Scientist: How does a nanobody grip a site that mixes charged side chains, exposed loop backbone and hydrophobic groups? That is the problem posed by this CheY-like chemotaxis protein from Bacteroidota.

The target sequence is: MIVVDALKILIAEDVESNFLYLNAVLSKIKAKIIWAKNGREAVEMFRQHDDIDLVLMDLQMPEMNGYDATRLIKDINPNVPVIAQTAFAMAEDRSKALDAGCDEYLAKPIRSKDLLNLVERFMHV

The starting nanobody is: EVQVVESGGGLVQPGGSLRLSCAASGFSSSSTVANIGWYRQAPGNQHERVAIITGNGRTFYPDSVKGRFTISRDNAKNTGYLQMNSLKSEDTAVYYCATLIRLSGRPPDWYWGQGTQVTVSS

Colleague: It has to make up for the water it displaces from polar groups. All structures and binding outcomes here are computed, with no experiments behind them. Numbering runs sequentially along each chain, without an antibody scheme.

Scientist: What does P107R do in the nanobody's CDR3?

Colleague: Predicted affinity increases, and this variant becomes the baseline. Proline only grazes the target's Arg94, Asp103 and Glu104. Arginine lies against Glu104 and forms a salt bridge with it, despite Arg94's positive charge nearby. Packing, charge or release from proline's rigidity could contribute.

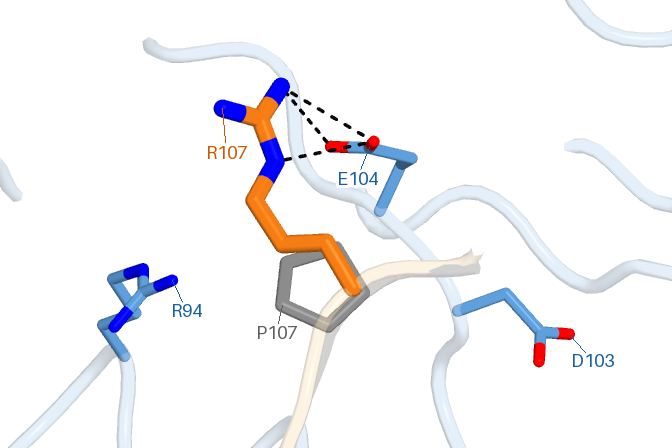
P107R beside target Arg94, Asp103 and Glu104, with the old side chain gray, the new one orange and target residues blue. These views use one predicted model apiece and draw its polar contacts as dashes; a bond that most other predictions lack is treated as absent in the text.

Scientist: And N56K, in CDR2?

Colleague: Computed binding goes down sharply. Asn56 hydrogen-bonds to the backbone of target Asp51 and Ile52, while the lysine variant yields no reliable complex. Lysine may be too long here, however acidic the surroundings.

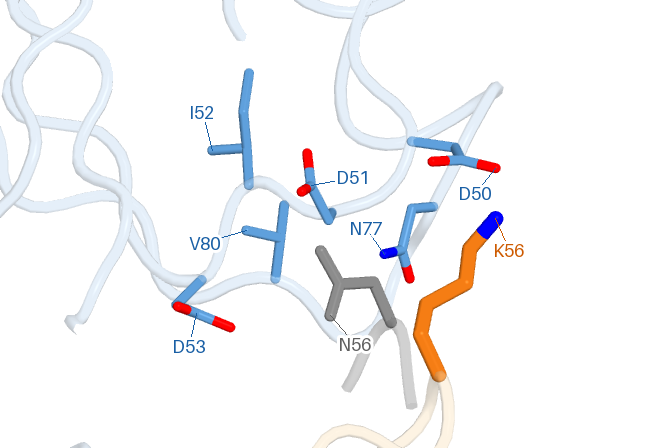
N56K near target Asp51, Ile52 and Asp53.

Scientist: What about its neighbor, G55D?

Colleague: Predicted binding is greatly reduced. Gly55 skims the target's Asn77, Asn79 and Val80, and with aspartate no dependable arrangement emerges. There may be little room for a side chain.

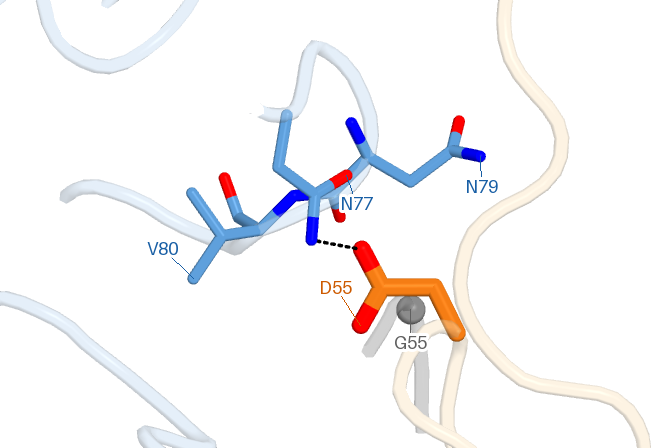
G55D beside target Asn77, Asn79 and Val80.

Scientist: How does V33S fare in CDR1?

Colleague: Predicted binding is essentially unchanged, so valine stays. Either residue only brushes target Asn79, and a few contacts lost elsewhere carry no evident cost.

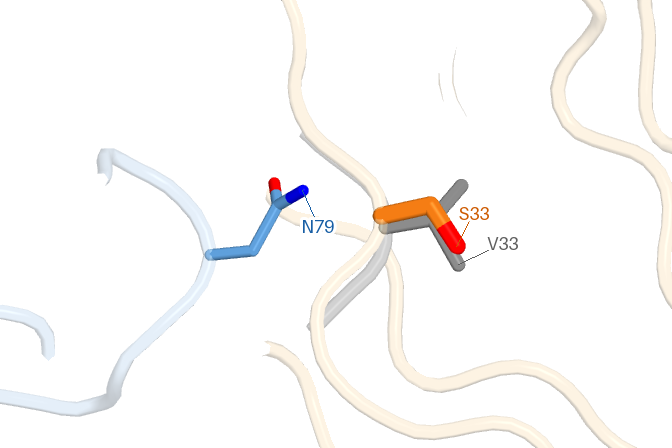
V33S next to target Asn79.

Scientist: And A34L, in the same loop?

Colleague: Predicted affinity increases greatly, and Leu34 joins the baseline. Alanine hardly reaches the target's Asn79 and Pro81, whereas leucine nestles against both and against Asp103, probably filling spare space. The binder's framework Asn75 also gains a hydrogen bond to target Asn79.

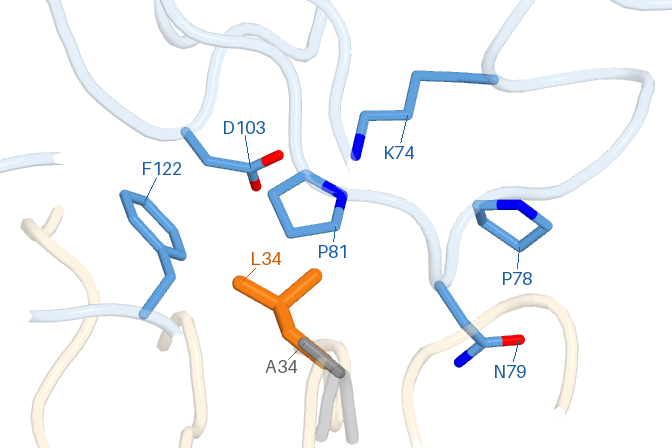
A34L among target Asn79, Pro81 and Asp103.

Scientist: What happens with R102Y in CDR3?

Colleague: Computed binding goes down steeply. Arginine hydrogen-bonds to the target backbone at Leu98, Gly101 and Cys102 and forms a salt bridge with Asp103. Tyrosine merely rests against Asp103, perhaps crowding that carboxylate without giving it a polar partner.

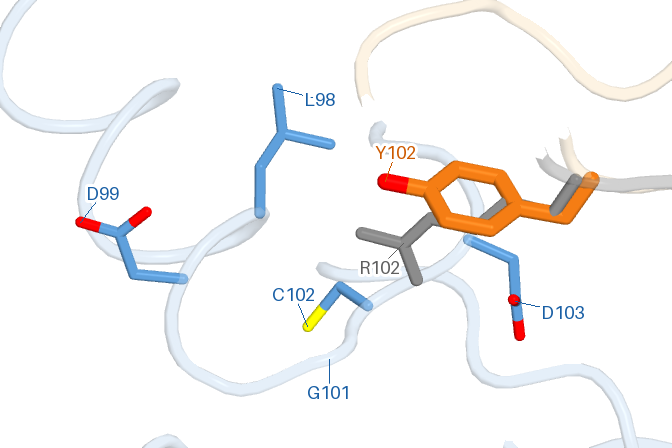
R102Y near target Leu98, Gly101, Cys102 and Asp103.

Scientist: And R106Y, further along that loop?

Colleague: Predicted affinity holds about level. Neither side chain keeps a lasting contact with the target, and Arg106 stays.

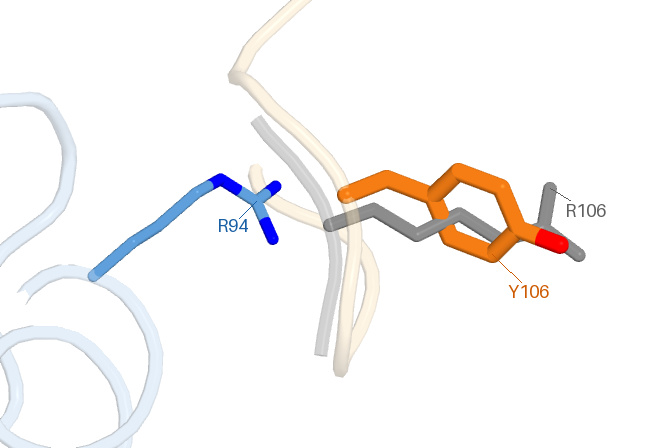
R106Y with target Arg94.

Scientist: What does T32I do in CDR1?

Colleague: Computed binding hardly moves, so threonine remains. Both residues lie against target Pro78 and Asn79, suggesting that the hydroxyl is dispensable. CDR3 loses some hydrogen bonds to the target backbone without apparent penalty.

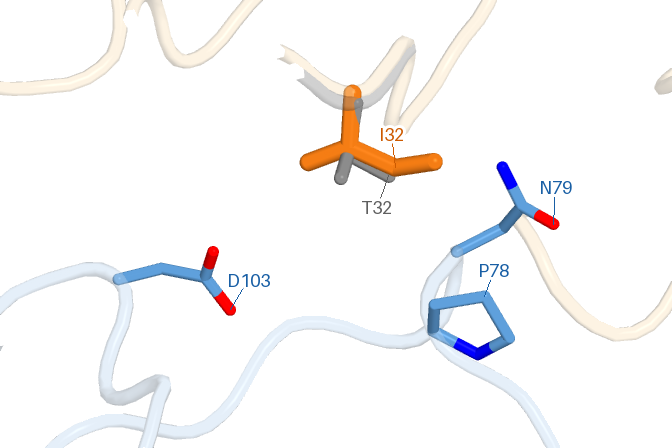
T32I beside target Pro78 and Asn79.

Scientist: How about R107I?

Colleague: Predicted binding is about the same, and the baseline keeps arginine. Isoleucine gives up the salt bridge to target Glu104 but still presses against that residue. The earlier gain therefore seems to owe more to packing, or to removing proline, than to charge.

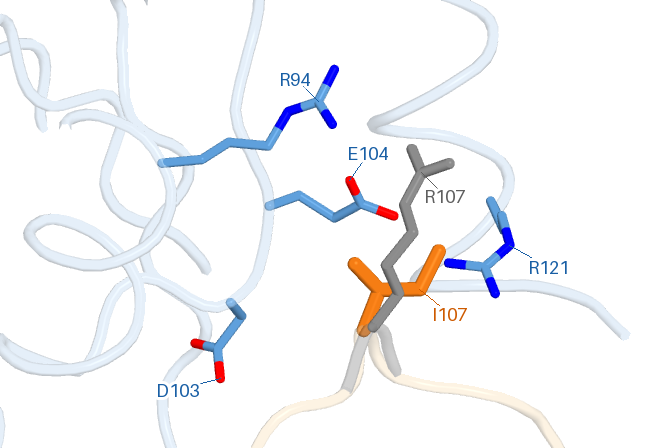
R107I near target Arg94 and Glu104.

Scientist: And T59I, in CDR2?

Colleague: Predicted affinity decreases markedly. Neither residue consistently touches the target, so direct contacts don't explain it. In the binder's framework, Tyr39 loses its hydrogen bond to target Val125, and Arg49 its packing against target His124, which hints at an indirect shift.

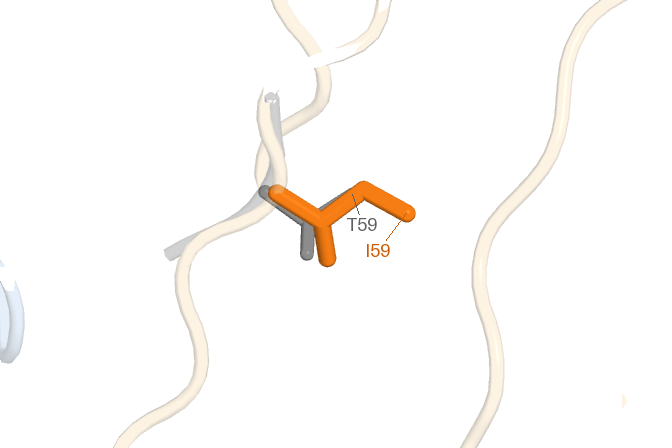
T59I, with no target residue close enough to draw.

Scientist: What comes of R107F?

Colleague: There is little change in computed binding, and arginine stays. The ring spreads across the target's Arg94, Leu98, Asp103, Glu104 and Tyr105, while the salt bridge and some packing elsewhere disappear. These gains and losses may cancel.

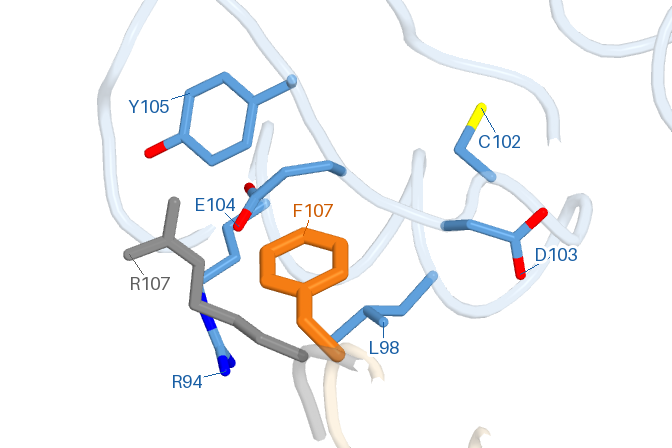
R107F among target Arg94, Leu98, Glu104 and Tyr105.

Scientist: What about G55S?

Colleague: Predicted binding is strongly reduced. In the baseline, glycine's backbone hydrogen-bonds to target Asn77. Serine bonds instead to the backbone of Asn79 and Val80, and other contacts go, including binder Thr32 against target Pro78. Together with G55D, this suggests the loop needs glycine's small size or backbone freedom.

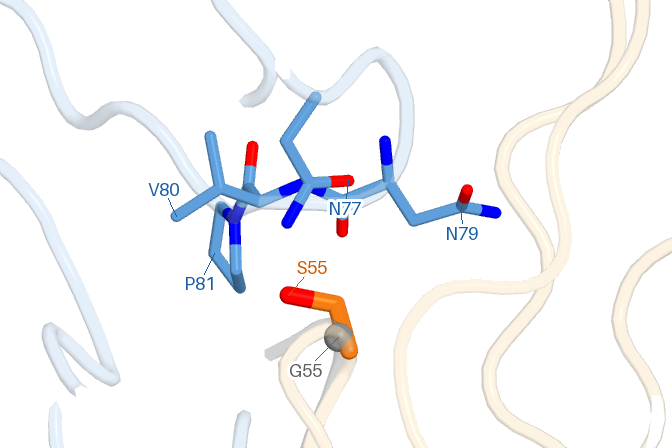
G55S beside target Asn77, Asn79 and Val80.

Scientist: And L34H?

Colleague: Computed binding goes down a long way. Like leucine, histidine touches target Pro81 and Asp103, and it adds hydrogen bonds to Asp103 and the Asn79 backbone. But the binder's Val33 loses its backbone bond to Asn79, and its Thr32 leaves target Pro78. The polar ring may fit poorly or cost too much to strip of water.

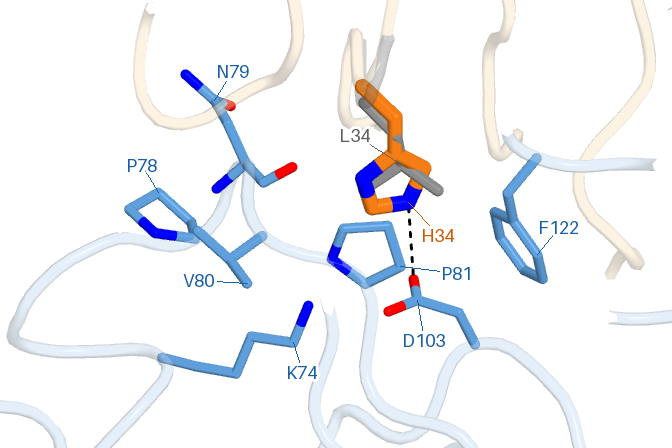
L34H among target Pro78, Asn79, Pro81 and Asp103.

Scientist: What does the charge reversal R106E do?

Colleague: It leaves predicted affinity practically unchanged and isn't carried forward. Glutamate, like arginine, finds no stable partner on the target, so charge seems unimportant here.

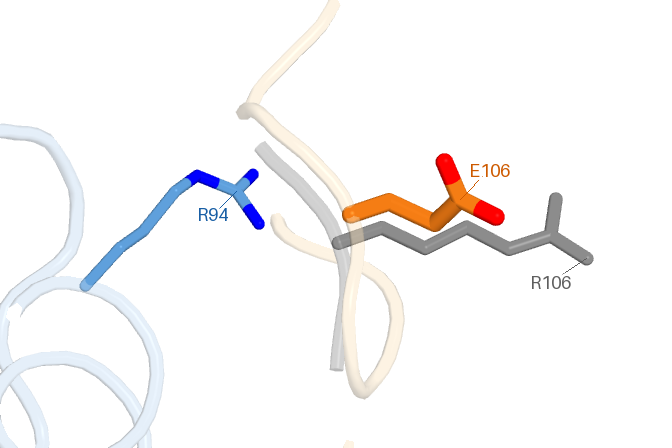
R106E with target Arg94.

Scientist: How does R102S fare?

Colleague: Predicted binding is roughly unchanged, and Arg102 remains. Serine drops the bonds to the target backbone and replaces the Asp103 salt bridge with a hydrogen bond. Set beside tyrosine, this suggests that a polar partner for Asp103 matters more than arginine's whole network.

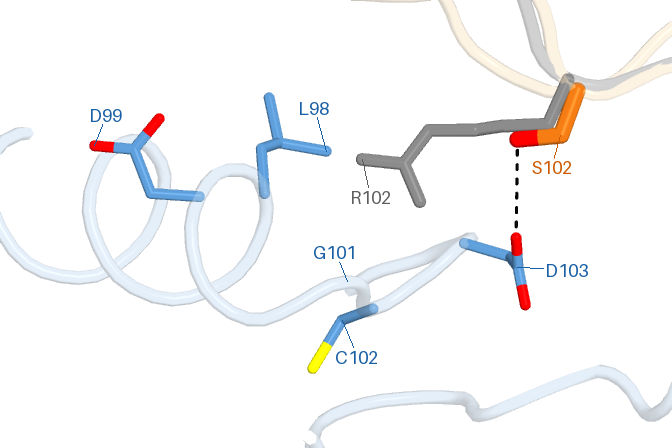
R102S near target Gly101, Cys102 and Asp103.

Scientist: And W110Q, also in CDR3?

Colleague: Predicted affinity decreases substantially. Tryptophan covers the target's Phe122, His124 and Val125 and hydrogen-bonds to the backbone of Arg121 and His124. Glutamine touches and bonds to Val125 alone, and binder Leu34 loses contact with target Pro81. The broad indole ring probably anchors the target's C-terminal end.

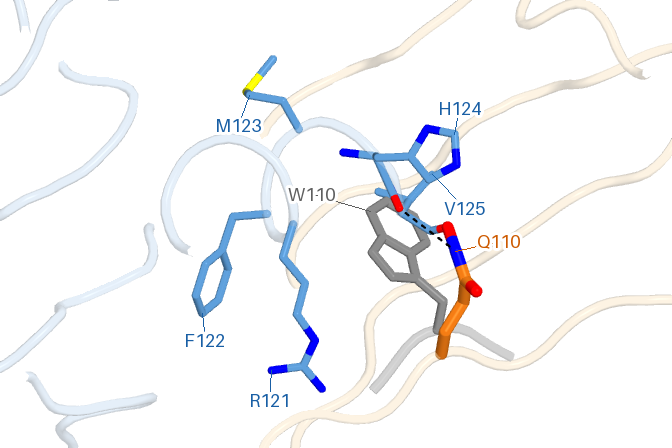
W110Q beside target Arg121, Phe122, His124 and Val125.

Scientist: What happens with N56S?

Colleague: Computed binding goes up, and the mutation enters the baseline. Serine keeps asparagine's contact with target Asp51 and its bond to the Ile52 backbone. It lets go of Asp50, Asn77 and Val80 but gains a hydrogen bond to Asp53. Given the lysine result, a short polar side chain seems to suit this acidic loop.

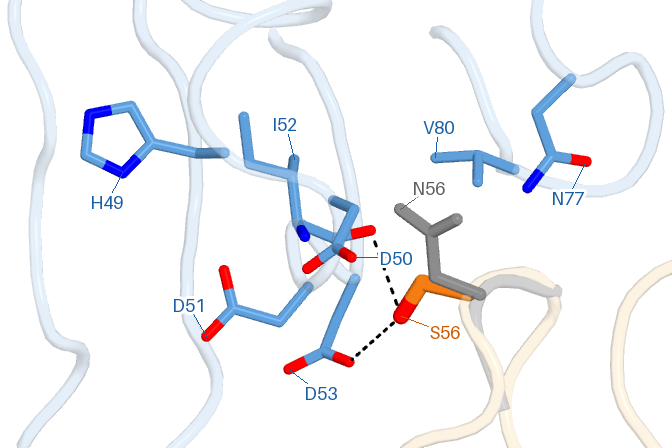
N56S near target Asp51, Ile52 and Asp53.

Scientist: Which design comes out best overall?

Colleague: The one carrying A34L, N56S and P107R. Its predicted binding is greatly improved over the start, and its interface is modelled with confidence.

Its sequence is: EVQVVESGGGLVQPGGSLRLSCAASGFSSSSTVLNIGWYRQAPGNQHERVAIITGSGRTFYPDSVKGRFTISRDNAKNTGYLQMNSLKSEDTAVYYCATLIRLSGRRPDWYWGQGTQVTVSS

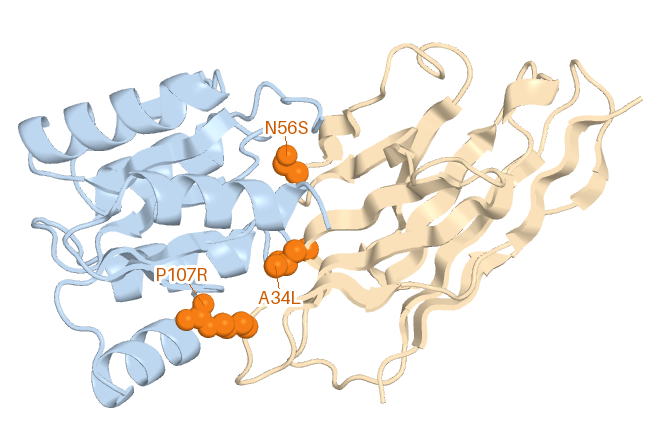
The final complex, with the target pale blue, the binder pale orange and the side chains changed by A34L, N56S and P107R as orange spheres.

Scientist: So what does this target want from a binder?

Colleague: The predictions favor an aliphatic leucine at binder position 34 against target Asn79 and Pro81, and tryptophan at 110 across the target's C-terminal end. They favor a small hydrogen-bonding residue at 56 for target Ile52 and Asp53, and arginine or serine at 102 to partner target Asp103. At 107, arginine, isoleucine and phenylalanine all reach target Glu104 and serve about equally, while 106 tolerates varied chemistry.

They argue for keeping the binder's Gly55 and Thr59, and against lysine at 56, histidine at 34, tyrosine at 102 and glutamine at 110. Fit appears to count for more than extra hydrogen bonds, especially when those bonds come at the expense of neighboring contacts.